Student: The target is a DUF2507 domain-containing protein, with this sequence: MARNETCPQPEHYGDATVPAFGYELIRDLLIPELLGKETASILYWSGRKLASRYPLENEQQIIDFFDRAGWGKLEQVSKVKNKMTFECSSPLIESRIKDFPESGSFSLEAGFIAEQIQHQTGCVAETYMEIKSGRQKKVVFLIKWDAKDPIQYASVSE

The starting design is a minibinder of 74 residues: MSIAEAIPIVYAALFRMKAELGREIYDQIRSGGRLMSPRSFRAKVLVYGAVARGMARLVRFYPKYRREDARRRQ

This is the structural model for those sequences.
């Protein structure tokens, strides 16, 4: 696992905040304008690369990172053999779902979670996304990994 | 920062990502498939293509955003 050479830490910023409007302009307008239909794929792998710079050792640390990064309230709603489900919510997420349903911007978080779970399980992991409808709209992240697909893979007779 | 100013920065980031993916793909081929599963390999190849297409998009649209910057400075 690569060590972070220079990474901002949350303590760097103290109580500094940014307007939600400016943050959302980057996430929902600028990046999709630059990347077009490739946005979701590129953000997913960018999220995996980002996770490599901030390795986390358990699921609670992932939840805490989401909170500190302003990515929303992440809650684990189930975990079974080789699958895990989180729900993520916030006023910004609800607005984003309503205003930019096709932006693909949640792929960044999906890739981040996938790489963290891969780090923690030692197996290749992928995250799939859905939007949960209801009174409060949420993002659902479904993470799947396969014990037969380890990250240190020896040749397997197929 | 304008969109025209952001494009070279994003392009450079995509270039680095493409290079890293390319190394991983090359290593898998050289190893005879010993470093990752076939599923993981296919996923990396697909993302490599997506990154290359994103870079091409940035090159294609860059003159438009340069012209927008020039108009704003007048």
């Amino acid at each position: 696992m690569a060590r972070n050479e220079t990474c901002p830490q949350p303590e760097h910023y103290g109580d500094a905040t940014v307007p939600a409007f400016g943050y959302e302009l980057i996430r929902d307008l600028l990046i999709p304008e630059l990347l077009g239909k490739e946005t979701a794929s590129i953000l997913y792998w960018s999220g995996r690369k980002l996770a490599s710079r901030y390795p986390l050792e358990n699921e609670q640390q992932i939840i805490d990172f989401f909170d500190r990064a302003g990515w929303g309230k992440l809650e684990q709603v189930s975990k079974v053999k080789n699958k895990m489900t989180f729900e993520c919510s916030s006023p910004l997420i609800e607005s984003r779902i309503k205003d930019f349903p096709e932006s693909g911007s949640f792929s960044l978080e999906a890739g981040f979670i996938a790489e963290q779970i891969q780090h923690q399980t030692g197996c290749v992991a992928e995250t799939y996304m859905e939007i949960k409808s209801g009174r409060q709209k949420k993002v659902v992240f479904l993470i799947k990994w396969d014990a037969k697909d380890p990250i240190q893979y020896a040749s397997v007779s197929e | 920062m304008s969109i025209a100013e952001a494009i070279p920065i994003v392009y450079a980031a995509l270039f680095r990502m493409k290079a890293e993916l390319g190394r991983e793909i090359y290593d898998q081929i050289r190893s005879g498939g010993r470093l990752m599963s076939p599923r993981s390999f296919r996923a990396k190849v697909l993302v490599y293509g997506a990154v290359a297409r994103g870079m091409a998009r940035l090159v294609r649209f860059y003159p438009k955003y340069r012209r927008e910057d020039a108009r704003r400075r007048q």

What is the site like?

Tutor: Its helical part offers the target's hydrophobic Leu30, Leu34, Leu35, Ile42 and Trp45, mixed with polar Glu33, Glu38, Ser41, Ser46 and Lys49. Target loops add Gly36, Val124, Asp149, Ile151, Tyr153, Ala154 and Val156. All the structures and binding effects we discuss are computed predictions, not laboratory measurements.

Student: Each candidate is compared with the working design, the best so far, which for now is the starting sequence. What does Arg57→Lys do in the binder's second helix?

Tutor: Predicted binding is reduced. Neither version can be placed reliably on the target, so there are no contacts to compare. Lysine keeps the positive charge, which suggests that arginine offers something more, perhaps its longer reach or its broad, hydrogen-bonding guanidinium group. Arg57 stays.

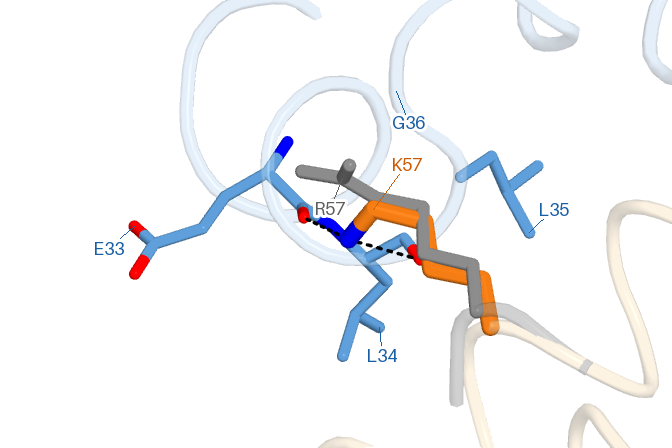
Binder Arg57→Lys, with the old side chain in gray, the new one in orange, and target Glu33, Leu34, Leu35 and Gly36 in blue. In every panel, a dashed line is a polar contact in that particular model; the text follows the consensus of the predictions, so the two can differ.

Student: What about Ile3→Glu, near the beginning of the binder's first helix?

Tutor: This reduces predicted binding, so Ile3 is kept. The pose is uncertain with either residue. A branched hydrocarbon gives way to a carboxylate, which is costly to remove from water, so one possible reading is that this position needs to meet a nonpolar surface.

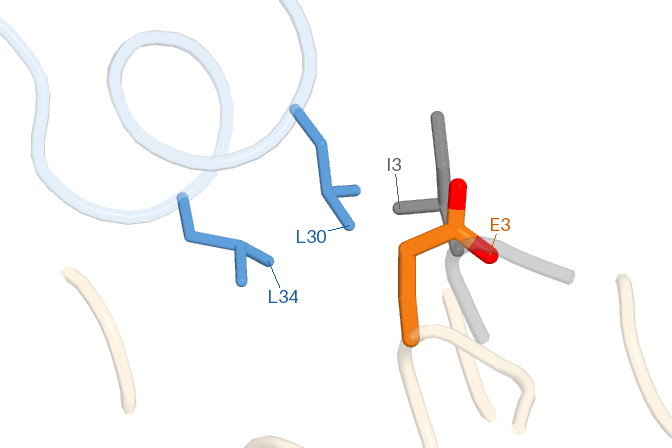
Binder Ile3→Glu, shown with target Leu30 and Leu34.

Student: And Val51→Ile, in the binder's second helix?

Tutor: Predicted binding is essentially unchanged, and neither version has a dependable pose. Both side chains are hydrophobic and branch next to the backbone, with isoleucine larger by one carbon. That extra bulk appears tolerable without being useful, and the working design retains Val51.

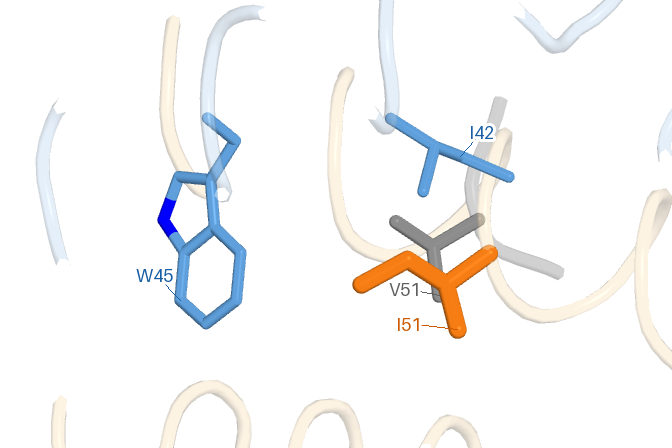
Binder Val51→Ile, shown with target Ile42 and Trp45.

Student: How does the binder fare with Arg57→Leu?

Tutor: Its predicted binding is reduced, again without a trustworthy pose to explain why. Leucine suits a helix, but its side chain has no charge and makes no hydrogen bonds. Since lysine also falls short, the likely common factor is the loss of arginine's particular length and head group. Arg57 remains.

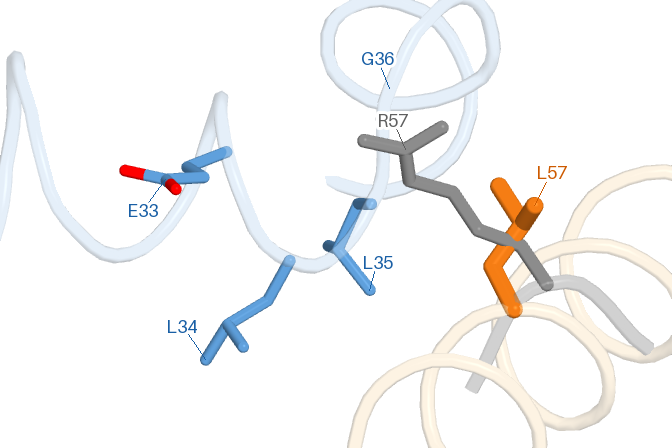
Binder Arg57→Leu, with target Glu33, Leu34, Leu35 and Gly36.

Student: In the binder's first helix, what happens with Leu14→Val?

Tutor: The candidate shows reduced predicted binding and is set aside. With the placement unresolved before and after, only general chemistry can guide us. Valine is shorter than leucine and less comfortable in a helix, so it may sacrifice reach, helix stability or both.

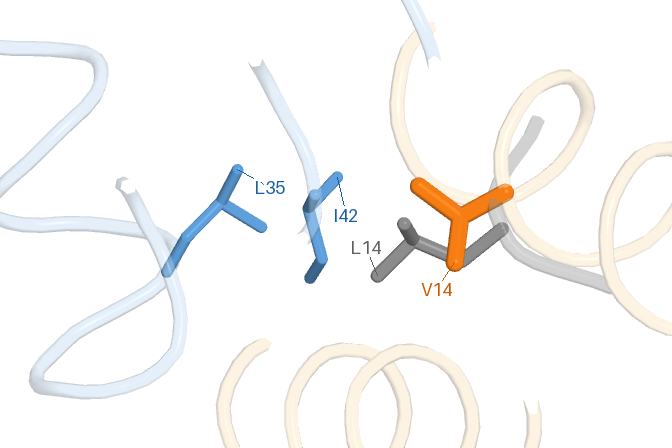
Binder Leu14→Val, with target Leu35 and Ile42.

Student: And Leu14→Trp at the same position?

Tutor: Predicted binding is reduced here too, and Leu14 stays. Tryptophan supplies plenty of hydrophobic surface, but as a large, rigid double ring. No reliable contacts are available, though losses with both a smaller and a larger residue suggest that fit matters more than hydrophobicity alone.

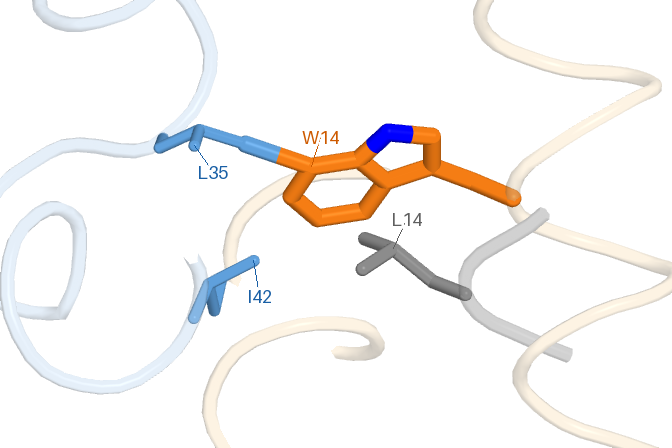
Binder Leu14→Trp, with target Leu35 and Ile42.

Student: What comes of Arg53→Gln, in the binder's second helix?

Tutor: It reduces predicted binding. Glutamine can still form hydrogen bonds, but it is shorter and neutral. A positive charge could be useful at a site containing acidic residues, although neither pose is certain enough to establish a partner. The working design keeps Arg53.

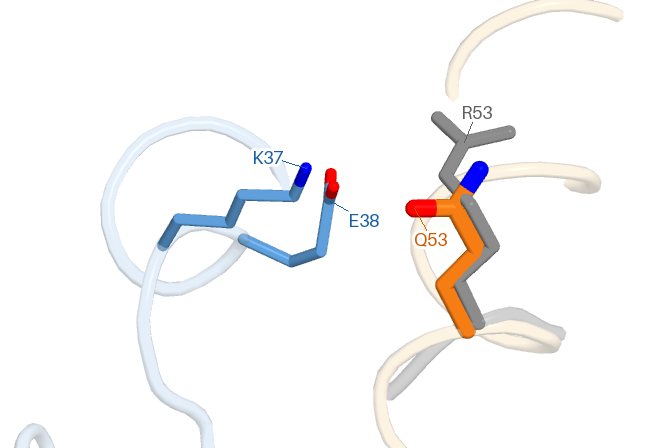
Binder Arg53→Gln, shown with target Lys37 and Glu38.

Student: How about Leu14→Phe in the binder?

Tutor: Predicted binding is reduced, and the placement remains unsettled. Phenylalanine is closer to leucine in size than tryptophan is, but it is still flat and aromatic. Taken with valine, these replacements suggest a preference for leucine's medium-sized, flexible aliphatic shape, so Leu14 is retained.

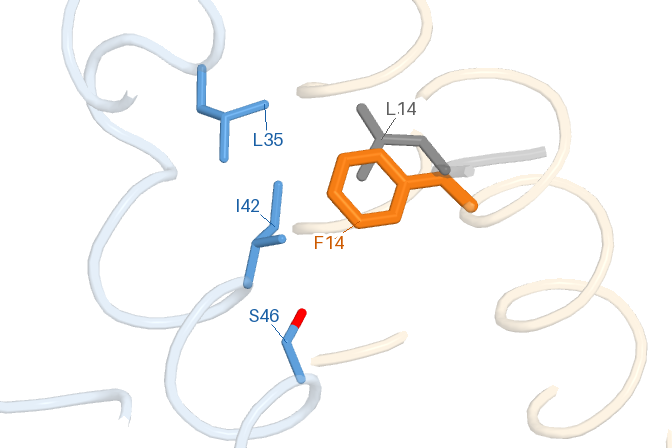
Binder Leu14→Phe, with target Leu35, Ile42 and Ser46.

Student: What does Ala6→Ile do in the binder's first helix?

Tutor: Predicted binding is improved, and this candidate becomes the working design. The alanine version has no reliable pose, whereas the new one can be placed, with Ile6 just grazing target Leu34. So light a contact hardly explains the gain. The larger hydrophobic side chain may also help brace the binder's helices, but that is an inference.

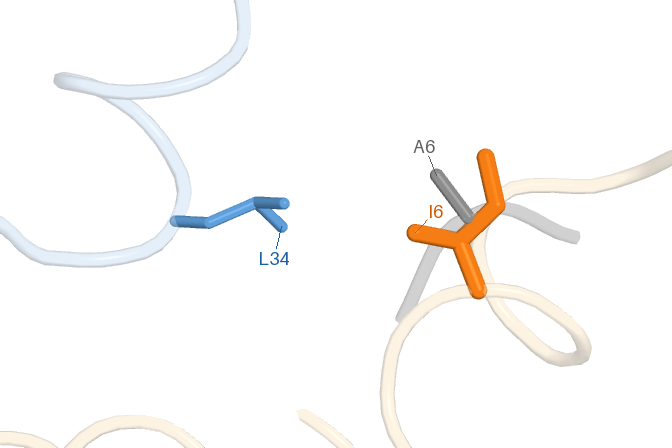
Binder Ala6→Ile, shown with target Leu34.

Student: With Ile6 in place, what about Phe61→Leu in the binder's second helix?

Tutor: That greatly improves predicted binding. Phe61 only brushes target Glu33, while Leu61 rests against target Leu34. A marginal contact with an acidic residue thus gives way to packing between hydrophobic side chains, probably because leucine fits where the rigid ring cannot. Leu61 is carried forward with Ile6.

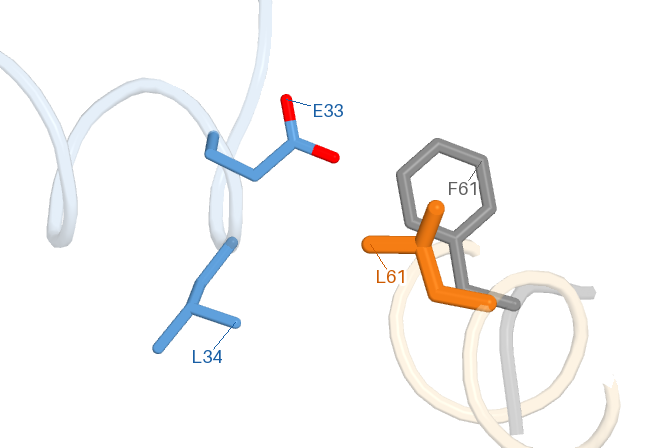
Binder Phe61→Leu, with target Glu33 and Leu34.

Student: And Ser40→Gln, early in the binder's second helix?

Tutor: Predicted binding stays about the same. Ser40 makes glancing contact with target Val124 and Asp149, and the longer Gln40 settles against Val124. Closer contact brings no evident benefit, perhaps because a polar amide gains little beside a nonpolar valine. Ser40 stays in the working design.

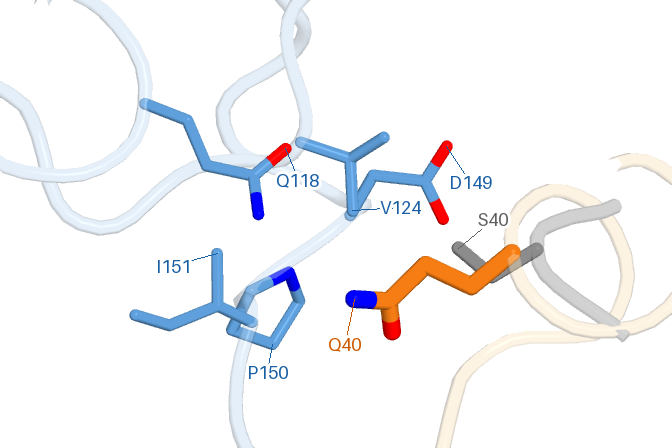
Binder Ser40→Gln, with target Gln118, Val124, Asp149, Pro150 and Ile151.

Student: One turn along that binder helix, what is the effect of Lys44→Arg?

Tutor: Predicted binding is improved. Both residues lie against target Trp45, so the partner and the positive charge are the same. A plausible explanation is that arginine's flat guanidinium group covers an aromatic ring better than lysine's slender tip does. Arg44 joins Ile6 and Leu61 in the working design.

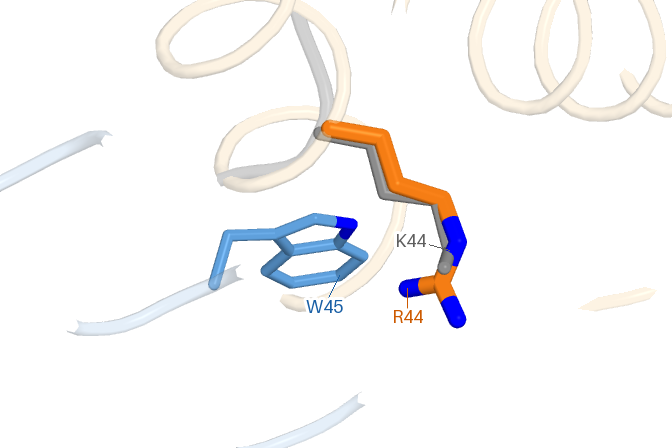
Binder Lys44→Arg, shown with target Trp45.

Student: What about Arg34→Lys, in the binder's loop?

Tutor: It leaves predicted binding practically unchanged. Binder Arg34 skims target Tyr153, Ala154 and Val156, while lysine holds no consistent contact with the target. Losing those light touches at no clear cost suggests that they contribute little. The replacement is not adopted.

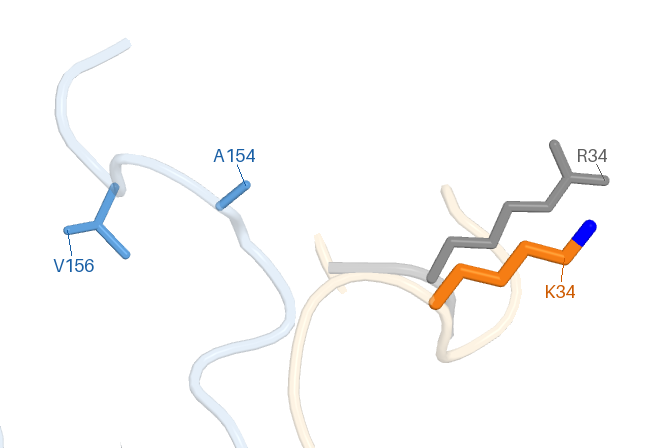
Binder Arg34→Lys, with target Ala154 and Val156.

Student: How does Val47→Asn fare in the binder's second helix?

Tutor: Predicted binding is reduced. Valine sits against target Trp45, and so does asparagine, so the difference probably lies in the nature of the contact. An amide pressed against the ring may give up hydrogen bonds to water without replacing them, a cost that valine avoids. Val47 is kept.

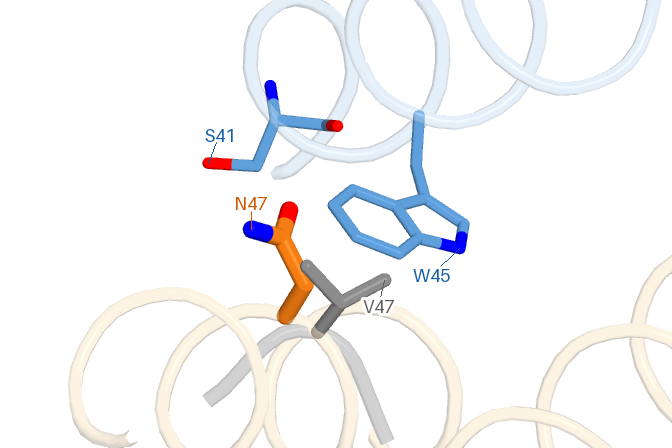
Binder Val47→Asn, with target Ser41 and Trp45.

Student: And Leu14→Pro, in the binder's first helix?

Tutor: Predicted binding is sharply reduced. In the working design, Leu14 nestles against target Ile42, but with proline the binder can no longer be placed reliably. Proline lacks the backbone amide hydrogen that a helix uses, so it probably distorts the helix as well as removing leucine's packing. Leu14 stays.

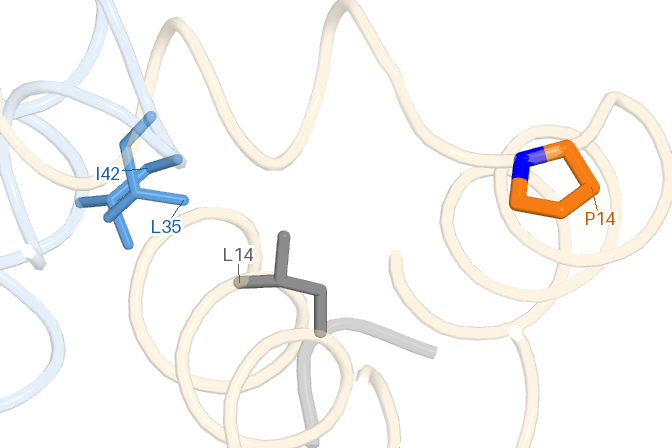
Binder Leu14→Pro, with the variant laid onto the earlier design's pose beside target Leu35 and Ile42.

Student: What happens with Tyr65→Asn, toward the end of the binder's second helix?

Tutor: There is a large reduction in predicted binding. Tyr65 forms a hydrogen bond to target Glu33, whereas Asn65 has no lasting target contact, presumably because it is too short. Binder Ile3 also loses its packing against target Leu30, so the effect seems to spread beyond the replaced residue. The working design retains Tyr65.

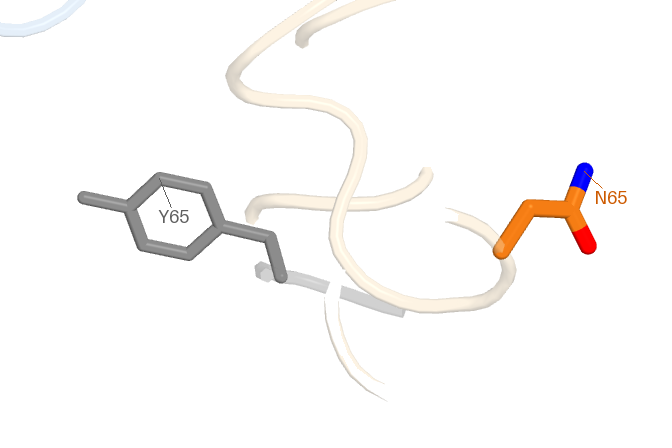
Binder Tyr65→Asn, with the old binder laid onto the new pose and no target residue close enough to be drawn.

Student: What does Ile7→Leu do in the binder's first helix?

Tutor: It greatly reduces predicted binding, so Ile7 remains. Both residues pack against target Leu34, and the contacts do not explain the loss. These side chains are isomers that branch at different carbons, which suggests that the position is sensitive to exact shape.

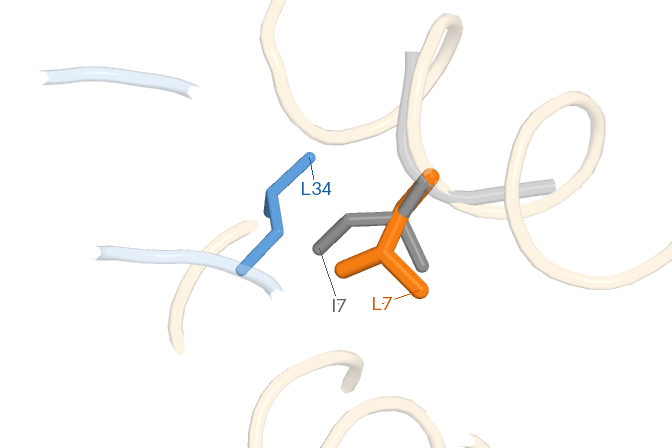
Binder Ile7→Leu, shown with target Leu34.

Student: And Arg34→Met, in the binder's loop?

Tutor: Predicted binding is effectively unchanged. Methionine keeps arginine's faint contacts with target Tyr153 and Ala154, but not the one with Val156. Since both lysine and an uncharged residue are tolerated, neither arginine's shape nor its charge seems important here. Arg34 is left in place.

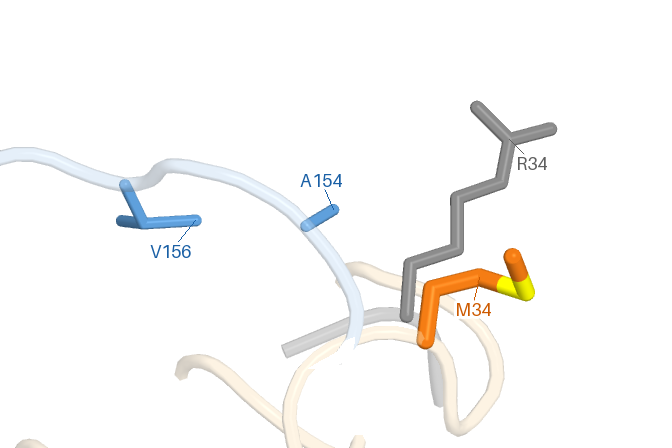
Binder Arg34→Met, with target Ala154 and Val156.

Student: Which design ranks best overall?

Tutor: The one combining Ala6→Ile, Lys44→Arg and Phe61→Leu. Its predicted binding is greatly improved over the start, and its interface is modelled with confidence. Its sequence is: MSIAEIIPIVYAALFRMKAELGREIYDQIRSGGRLMSPRSFRARVLVYGAVARGMARLVRLYPKYRREDARRRQ

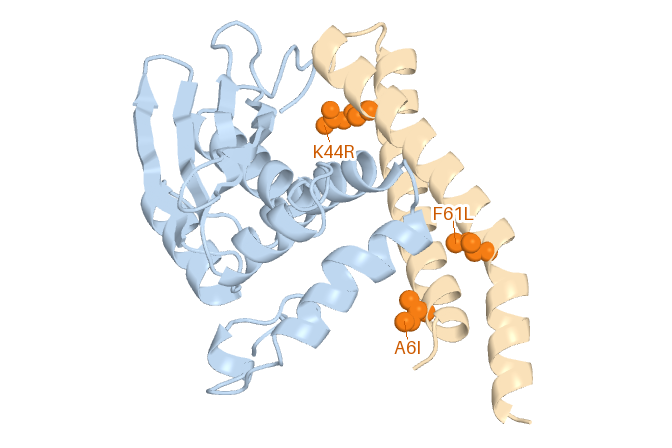
The whole final complex, with the target in pale blue, the binder in pale orange, and the side chains that differ from the start as orange spheres.

Student: So what does this target want from a binder?

Tutor: The predictions favor well-fitted aliphatic side chains on its hydrophobic residues. Binder Ile7, Leu58 and Leu61 gather around target Leu34, with isoleucine preferred to alanine at nearby binder position 6. Binder Ile3 covers target Leu30, and binder Leu14 meets target Ile42. Target Trp45 is packed by binder Met17, Leu21, Val47 and Arg44, where arginine outranks lysine.

Around that core, they favor polar side chains that reach their partners. Binder Arg53 forms a salt bridge with target Glu38, and binder Arg57 hydrogen-bonds to the backbone of target Glu33 and Leu34, which may explain why replacing either arginine is unfavorable. Binder Tyr65 bonds to target Glu33, binder Glu20 pairs with target Lys49, and binder Ser37 and Arg39 engage target Asp149, though no candidate tests those last three binder positions.

Binder positions 34, 40 and 51 appear indifferent to the replacements tried. Elsewhere in the binder, the predictions argue against glutamate at 3, asparagine at 47 or 65, phenylalanine at 61, and valine, aromatic rings or proline at 14. They also caution against treating similar residues as interchangeable, since leucine is a poor substitute for Ile7, as is lysine for Arg57.